The target is the DinB-like domain-containing protein from Chloroflexota bacterium, and the binder is a 90-residue minibinder.

Target sequence: MENIEELRLAIEVNREYFTNALKNSEAEWNSGNGDRWGPKAIFAHVLDTEIWYSNRISEVLTNTTHTWETGSLSNLDHAMQLQQEVITLVNSVFSSIEQGDLKKYVEMYREYSHDIAGVLHASADHFIDHMQQINSLNSAVCD

Starting binder, the first reference: MARPDLSRRERRDLRRILRDIQEIGATRLIARDEDGNVIFTTEIDLEGVSDEDLDEIGYEFLEKIMRGSSRPLNIPHAMEYLWRAVRELR

Predicted structure:
């Protein structure tokens, strides 16, 4: 997708899919162990990654980054409050992206184009990847 | 601390990084932060190592990079440092 409005929408939609899966896992919030993340750990990673991707973009556009410290994730309600803070921060970066910025170079280790569009694709896909992980915790899932 | 429980696509990214080390035939890996400080170094011999074993080595490398950094690192940041270390082998 090489349209900024479509890329922003894809991120919003995929985040909602992930968030719905997360909410359906509330009873298992504190599950997990040293070899396997539970919903809380998966969520923390997704938040960290959203901010990391947005920082890759803001470095290119304005030479700025946001520091992030994860607050309490003791329960789902606090997690949703924290998510809103992250959404506000990430959207402040995304709203500044213009259509002409999409081809600007961004160094990236993942298999996406090395530009702002590639970062946005990676961000959108990341929600789906971890939604699938959440769903596999709750049921048998064929790959 | 808990080992990273990466998604399928993230595991594939990590395996690719380890396969690059293997294909280069490197015997030493050095990971550095943005200031050039060594945060992880190891002697390696990945010849003949299976894909499953590469995954386990990759998890170990990420963990050591995160522990070796003076700053808190998230997983994508640690992946970036590891990826950059491999690029420097070329």
């Amino acid at each position: 997708m090489e349209n900024i409005e479509e890329l922003r929408l894809a991120i919003e939609v995929n985040r909602e899919y992930f968030t719905n899966a997360l909410k359906n896992s509330e009873a298992e919030w504190n599950s997990g162990n040293g070899d396997r993340w539970g919903p809380k750990a998966i969520f923390a990673h997704v938040l960290d990654t959203e901010i990391w991707y947005s920082n890759r973009i803001s470095e290119v556009l304005t030479n700025t980054t946001h520091t992030w410290e994860t607050g309490s994730l003791s329960n789902l309600d606090h997690a949703m409050q924290l998510q809103q803070e992250v959404i506000t921060l990430v959207n402040s970066v995304f709203s500044s992206i213009e259509q002409g910025d999409l081809k600007k170079y961004v160094e990236m280790y993942r298999e996406y184009s090395h530009d702002i569009a590639g970062v946005l694709h990676a961000s959108a896909d990341h929600f789906i990847d971890h939604m699938q992980q959440i769903n596999s915790l709750n049921s048998a899932v064929c790959d | 601390m808990a080992r990273p429980d990466l998604s399928r696509r993230e595991r594939r990214d990590l395996r690719r990084i380890l396969r690059d080390i293997q294909e280069i035939g490197a015997t030493r890996l050095i990971a550095r932060d943005e200031d050039g400080n060594v945060i992880f170094t190891t002697e390696i011999d990945l010849e003949g190592v299976s894909d499953e074993d590469l995954d386990e080595i990759g998890y170990e490398f990420l963990e050591k990079i995160m522990r070796g950094s003076s700053r808190p690192l998230n997983i994508p940041h640690a992946m970036e440092y590891l990826w950059r270390a491999v690029r420097e082998l070329r």

Every structure and every verdict on binding here comes from computation; no experiment stands behind any of them.

## E80Q + W83Y

Q: Characterise the predicted binding outcome of E80Q + W83Y, made together on the starting design.

A: Improved binding, by prediction. Both positions lie on the binder's helix 3. In the reference, Glu80 rests on the target's Trp52 but sits close to the target's Glu107, which is also negative. Gln80 keeps Trp52, adds contact with Met108 and Tyr109, and its side chain hydrogen-bonds to the backbone of Tyr109. Trp83 touches the target's Glu107, Met108, Tyr109 and His114; Tyr83 keeps all but His114. Removing a like-charge clash at position 80 probably helps, though the two substitutions are not tested apart. Both are carried forward into the new reference.

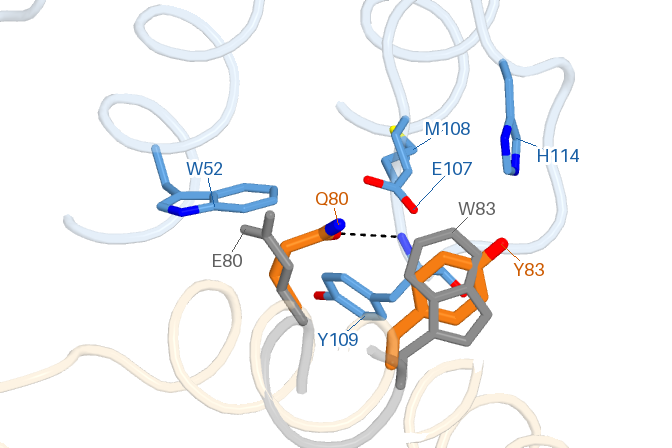
Close-up of W83Y and E80Q, with the old side chains gray, the new ones orange and the target's Trp52, Glu107, Met108, Tyr109 and His114 blue. Dashes in these pictures mark polar contacts in a single prediction; only those that persist from model to model count as bonds in the text.

## R3N

Q: If the binder carried R3N, would its binding to the target get stronger?

A: No, predicted binding would stay about the same. Residue 3 is in the binder's N-terminal loop. Arg3 meets the target's Gly34 through a hydrogen bond between the two backbones, and Asn3 has only a marginal touch on that glycine. Since the original contact does not use the arginine side chain, swapping that side chain may simply matter little. The reference keeps Arg3.

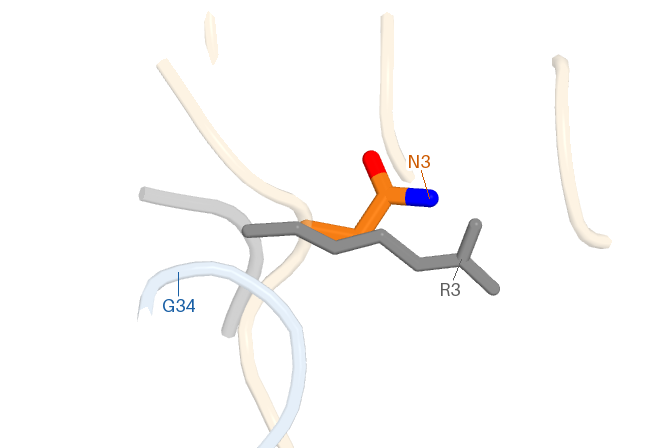
Close-up of R3N beside the target's Gly34.

## I44V + M79F

Q: Determine whether predicted binding rises after I44V + M79F.

A: No, it falls, and the predicted drop is large. Position 44, in a loop, has no steady contact with the target before or after. Position 79, on helix 3, lies against the target's Tyr109 both as Met and as Phe. The visible losses are elsewhere: the binder's Asp5 no longer rests on Arg36, and the side chains of Arg16 and Gln80 both lose hydrogen bonds to the backbone of Tyr109. The bulkier, rigid phenylalanine may disturb its neighbors, but this pair alone cannot show which substitution is responsible. Neither is kept.

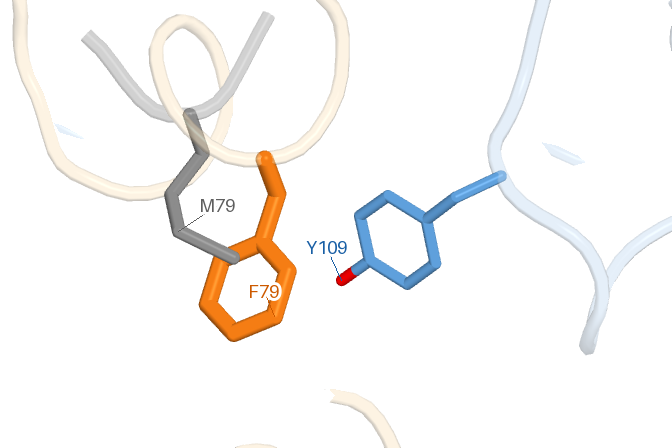
Close-up of M79F beside the target's Tyr109.

## A2I + D13R + P76R + Y83N

Q: Characterise the predicted binding outcome of A2I + D13R + P76R + Y83N.

A: Impaired binding, with a large predicted loss. In the reference, Ala2 in the loop touches the target's Gly34, Asp13 on helix 1 forms a salt bridge with Arg110, Pro76 on helix 3 nestles against Thr49, Trp52 and Tyr109, and Tyr83 covers Glu107, Met108 and Tyr109. The model finds no dependable placement for the variant, so its new contacts cannot be read. D13R puts a positive charge where the target already offers one, a likely contributor, but four changes at once leave the blame unassigned. The reference stands.

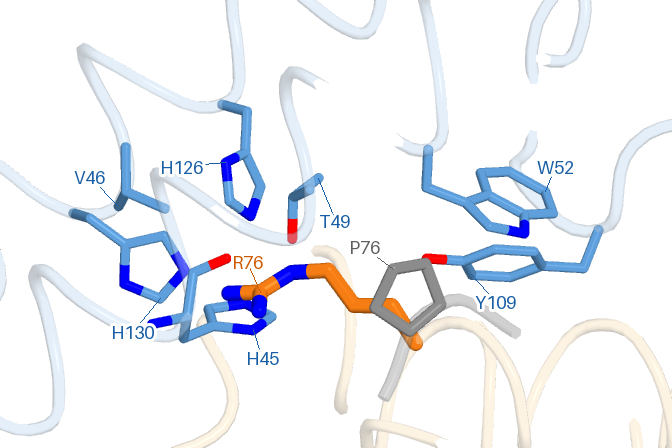
Close-up of P76R, with the variant laid onto the earlier design's pose, near the target's His45, Val46, Thr49, Trp52, Tyr109, His126 and His130.

## R9S

Q: If the binder carried R9S, would its binding to the target get stronger?

A: Yes, it would get stronger, according to the prediction. Position 9 is on helix 1. Arg9 forms salt bridges with the target's Asp125 and Asp129 and a hydrogen bond with Tyr112, whereas Ser9 has just one hydrogen bond, to Arg110. The contact list therefore shrinks while the prediction improves, and the contacts do not explain why. One possibility is that a small neutral residue is easier to place near the positive Arg110 than another arginine. Ser9 joins Gln80 and Tyr83 in the new reference.

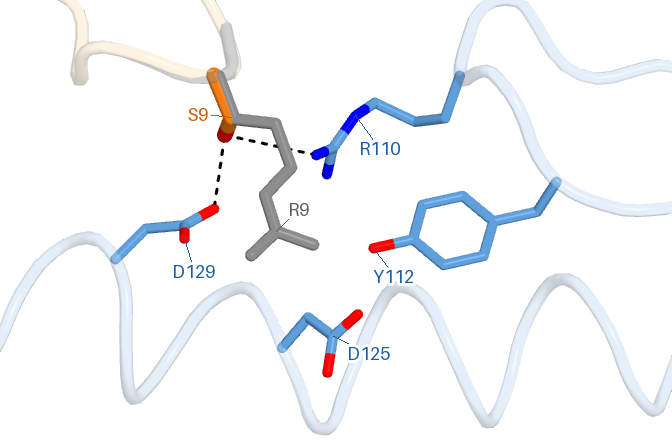
Close-up of R9S near the target's Arg110, Tyr112, Asp125 and Asp129.

## M79F

Q: Determine whether predicted binding rises after M79F, now made alone on the updated reference.

A: No, it falls, again by a large predicted margin. Phe79 still lies against the target's Tyr109, just as Met79 does. Nearby, the binder's Gln80 loses its contact with Met108 and its side chain's hydrogen bond to the backbone of Tyr109. The larger aromatic ring may be crowding this stretch of helix 3, an inference the contacts suggest but do not prove. Met79 stays.

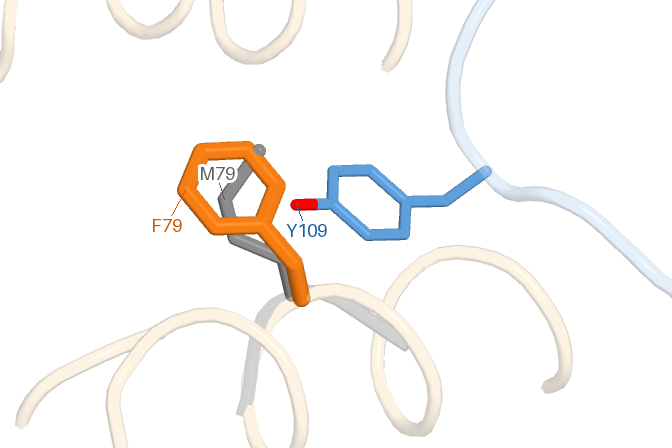
Close-up of M79F beside the target's Tyr109.

## P76A

Q: Characterise the predicted binding outcome of P76A.

A: Impaired binding, and the predicted loss is large. Pro76 on helix 3 fits against the target's Thr49, Trp52 and Tyr109. Ala76 keeps the two aromatics but loses Thr49. Elsewhere Pro4 loses Trp37, while Ser7 gains Asp129, and Asn74 gains Trp52 and a side-chain hydrogen bond to the backbone of Asp48. These gains do not rescue the prediction. Alanine is smaller than proline, so it probably fills this spot less well. Pro76 is retained.

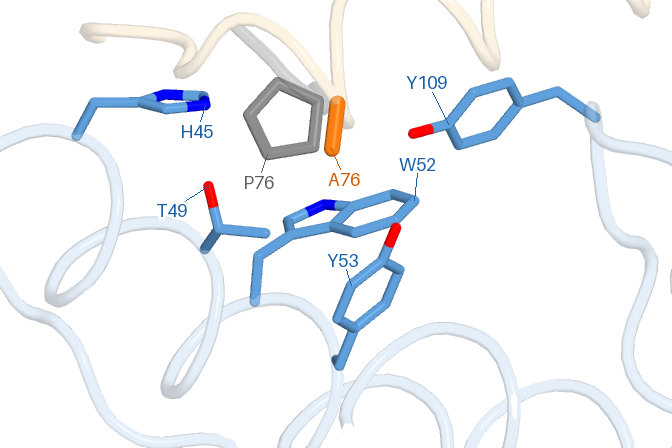
Close-up of P76A near the target's His45, Thr49, Trp52, Tyr53 and Tyr109.

## D5I + D13N

Q: If the binder carried D5I + D13N, would its binding to the target get stronger?

A: No, it would weaken instead, with a large predicted drop. Asp5, in the loop, touches the target's Arg36 and Trp37; its side chain hydrogen-bonds to the backbone of Trp37, and its own backbone hydrogen-bonds to Gln133. Asp13, on helix 1, pairs with Arg110. The variant has no trustworthy modelled pose. Both substitutions remove a negative charge, and isoleucine cannot hydrogen-bond through its side chain, so lost polar pairing is a reasonable suspect, with the two shares unresolved. Both aspartates remain in the reference.

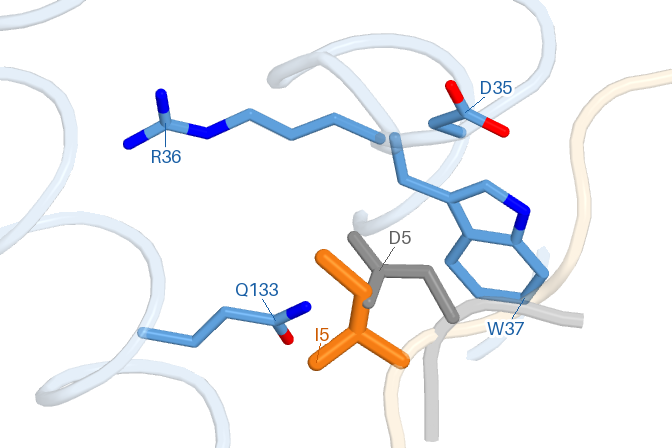
Close-up of D5I near the target's Asp35, Arg36, Trp37 and Gln133.

## R3Y + S9E + R16I + I75T

Q: Determine whether predicted binding rises after R3Y + S9E + R16I + I75T.

A: No, it falls, far below the reference by prediction. Beforehand, Arg3 makes only slight contact with the target's Gly34 and Asp35, Ser9 hydrogen-bonds to Arg110, Arg16 on helix 1 forms a salt bridge with Glu111, and Ile75 at the start of helix 3 sits against Trp37 and His45. Afterwards the model cannot settle the binder in place. Uncharged isoleucine cannot pair with Glu111, which may be part of the trouble, but the four effects are not separated. None is adopted.

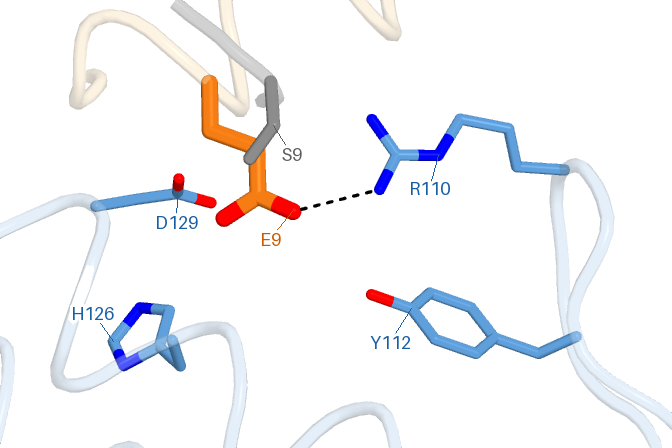
Close-up of S9E near the target's Arg110, Tyr112, His126 and Asp129.

## D5P + D13K + P76L + Q80N

Q: Characterise the predicted binding outcome of D5P + D13K + P76L + Q80N.

A: Impaired binding, a large loss in the prediction. The variant touches four working positions: Asp5 at the target's Arg36 and Trp37, Asp13 at Arg110, Pro76 among Thr49, Trp52 and Tyr109, and Gln80 over Trp52, Met108 and Tyr109. No reliable pose emerges from the model. Lysine at 13 would face the target's Arg110 with a matching positive charge, a plausible problem, though not one this combination isolates. The reference is unchanged.

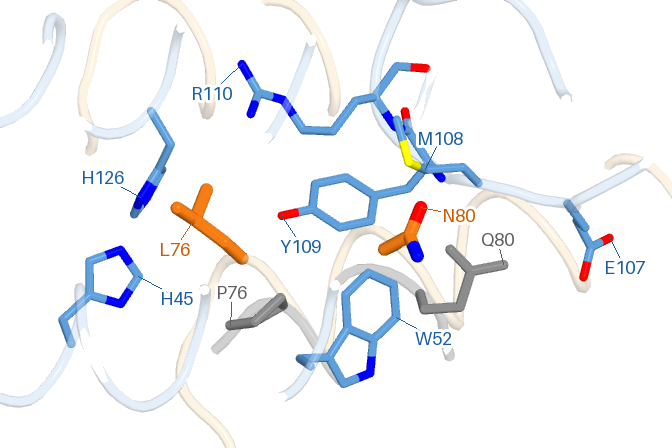
Close-up of Q80N and P76L, with the variant laid onto the earlier design's pose, near the target's His45, Trp52, Glu107, Met108, Tyr109, Arg110 and His126.

## P4Y + R16Y

Q: If the binder carried P4Y + R16Y, would its binding to the target get stronger?

A: No, it would weaken instead, and the expected loss is large. Pro4, in the loop, sits on the target's Trp37; Tyr4 only grazes Asp35, Trp37 and Gln133. Arg16 has a salt bridge with Glu111, while Tyr16 touches that residue without one, as expected of a side chain lacking a positive charge. Asp5 also loses Arg36, and Gln80 loses Met108 and its hydrogen bond to the backbone of Tyr109. New contacts from Ser7 to Asp129 and from Asp13 to Tyr109 do not make up for this. Pro4 and Arg16 stay, and the two effects remain entangled.

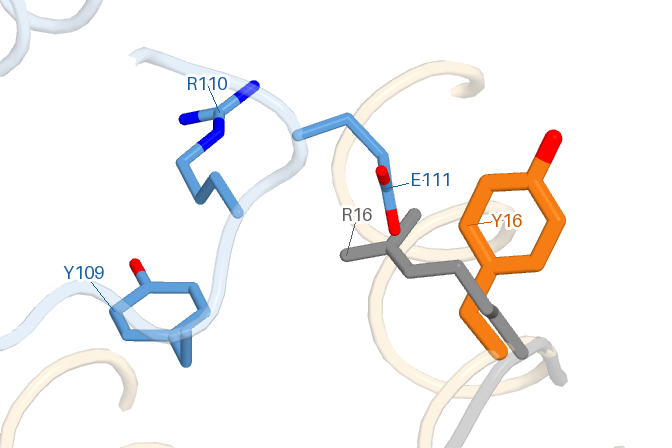
Close-up of R16Y near the target's Tyr109, Arg110 and Glu111.

## L73I + N74P + H77Q + M79F

Q: Determine whether predicted binding rises after L73I + N74P + H77Q + M79F.

A: Yes, it rises in the prediction. Residue 73, in the loop before helix 3, has no steady target contact either way. Position 74 touches the target's Asp48 as Asn or as Pro. On helix 3, His77 rests on Trp52, and Gln77 does so while adding a hydrogen bond to it. Phe79 stays against Tyr109, as Met79 does, and Gln80 loses Met108. The extra polar contact from Gln77 may help, but no single substitution can be credited. M79F, poor by itself, is evidently tolerated in this company, for reasons the contacts do not reveal. All four enter the reference.

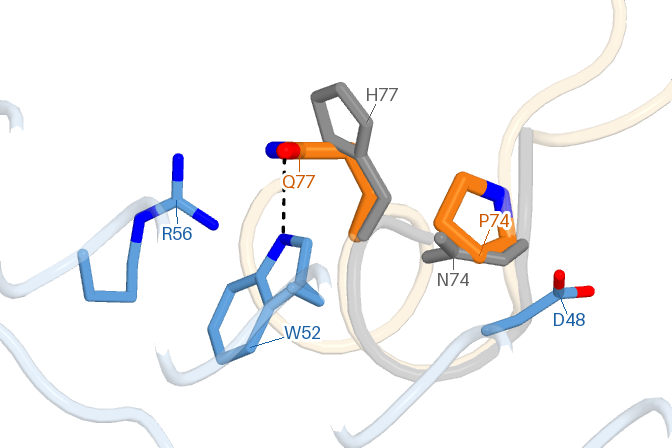
Close-up of N74P and H77Q near the target's Asp48, Trp52 and Arg56.

## L6F + I75R

Q: Characterise the predicted binding outcome of L6F + I75R.

A: Impaired binding, by a large predicted margin. Leu6, in the loop, makes only a glancing contact with the target's Gln133, while Ile75 lies against Trp37 and His45. The variant's placement is too uncertain to read. Replacing a greasy side chain with a charged one beside Trp37 is a likely weakness, although L6F changes at the same time. Leu6 and Ile75 are kept.

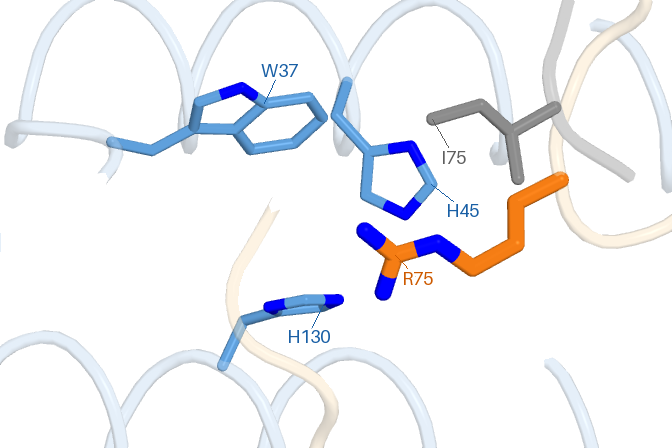
Close-up of I75R near the target's Trp37, His45 and His130.

## E10Y + R16K + P76T + Q80F

Q: If the binder carried E10Y + R16K + P76T + Q80F, would its binding to the target get stronger?

A: No, it would weaken instead, with a large predicted fall. In the reference, Glu10 on helix 1 hydrogen-bonds to the target's His45, His126 and His130. Arg16 pairs with Glu111, Pro76 fits against Thr49, Trp52 and Tyr109, and Gln80 hydrogen-bonds to Glu107 and to the backbone of Tyr109. The variant yields no dependable pose. Phenylalanine's side chain cannot replace glutamine's hydrogen bonds, which may contribute, but the four changes cannot be untangled. The reference holds.

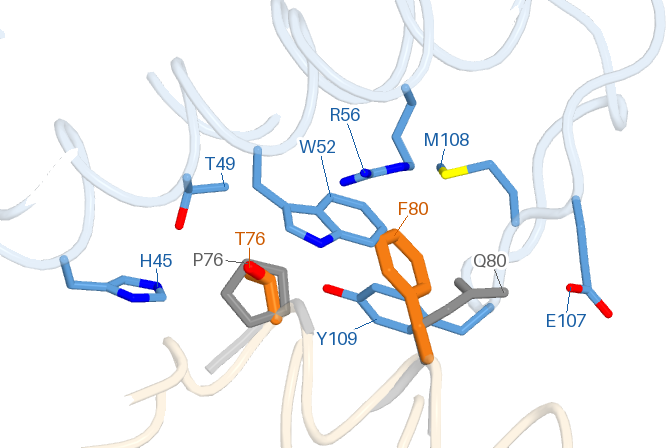
Close-up of Q80F and P76T, with the variant laid onto the earlier design's pose, near the target's His45, Thr49, Trp52, Arg56, Glu107, Met108 and Tyr109.

## D13E

Q: Determine whether predicted binding rises after D13E.

A: No, it falls, and the predicted drop is large. Asp13 forms a salt bridge with the target's Arg110. Glu13 carries the same negative charge on a longer side chain, yet the model loses its confident placement of the binder. Charge alone therefore seems insufficient; the extra length may not fit, though the contacts cannot confirm it. Asp13 stays.

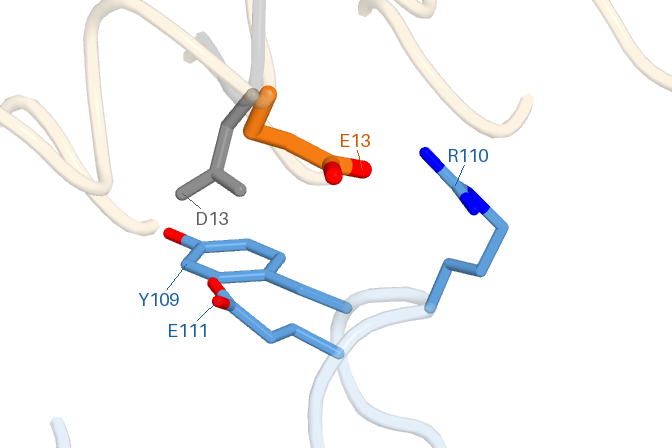
Close-up of D13E near the target's Tyr109, Arg110 and Glu111.

## R8Q + I75T

Q: Characterise the predicted binding outcome of R8Q + I75T.

A: Impaired binding, again a large predicted loss. Position 8, on helix 1, has no steady target contact before or after. Ile75 touches the target's Trp37 and His45, but Thr75 keeps only His45, and Gln80 loses its contact with Tyr109. Threonine is smaller and more polar than isoleucine, so it probably covers Trp37 less well, though R8Q is not ruled out as a contributor. Neither substitution is kept.

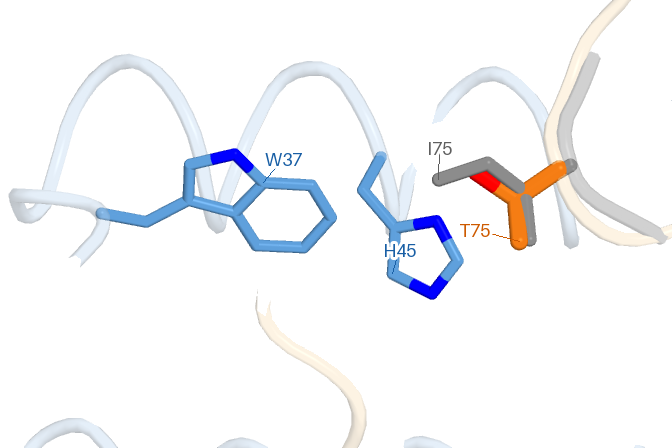
Close-up of I75T near the target's Trp37 and His45.

## The best design

The overall best is the reference formed by L73I + N74P + H77Q + M79F on top of E80Q + W83Y and R9S. It is predicted to be far better than the starting design.

Final binder: MARPDLSRSERRDLRRILRDIQEIGATRLIARDEDGNVIFTTEIDLEGVSDEDLDEIGYEFLEKIMRGSSRPIPIPQAFQYLYRAVRELR

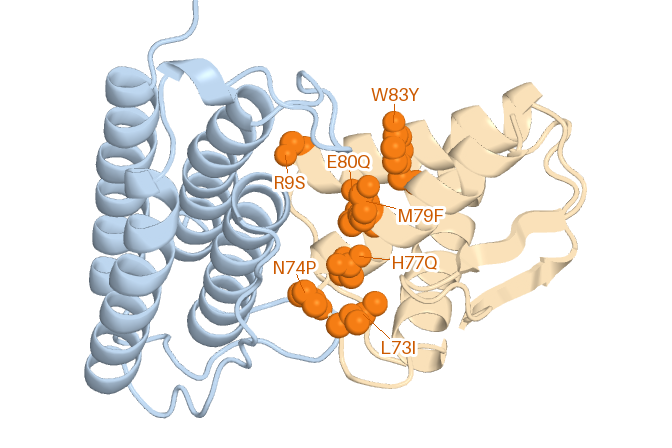
The whole final complex, with the target pale blue, the binder pale orange and the side chains that differ from the start shown as orange spheres.

## What this target wants from a binder

The predictions favor a binder that meets the target's charges with opposite ones. Asp13 against Arg110 is the clearest case: glutamate fails there by itself, and Asn, Arg and Lys appear only in failing combinations. Arg16 suits Glu111, and Glu10 suits the cluster of His45, His126 and His130, but their replacements were never tested alone.

They also favor compact, greasy contacts around the target's aromatics. Pro76 belongs against Thr49, Trp52 and Tyr109, where even alanine is costly. Ile75 fits Trp37 and His45; threonine and arginine there occur only in losing groups. Pro4 covers Trp37, and Asp5 secures the same area through hydrogen bonds, both with similar doubt about their individual weight.

Near Glu107, Met108 and Tyr109, a neutral, hydrogen-bonding Gln80 beside Tyr83 looks better than the original Glu and Trp, judged as a pair. Gln77 adds a polar contact with Trp52. A small Ser9 is predicted to beat arginine, and position 3 tolerates asparagine. Position 79 depends on its surroundings: Phe hurts alone but is accepted alongside the changes at 73, 74 and 77.

What to avoid is a like charge facing Arg110 or Glu107, a shrunken side chain at 76, and polar or charged groups at 75. Contact counting also deserves caution, since R9S gives up salt bridges and is still predicted to bind better.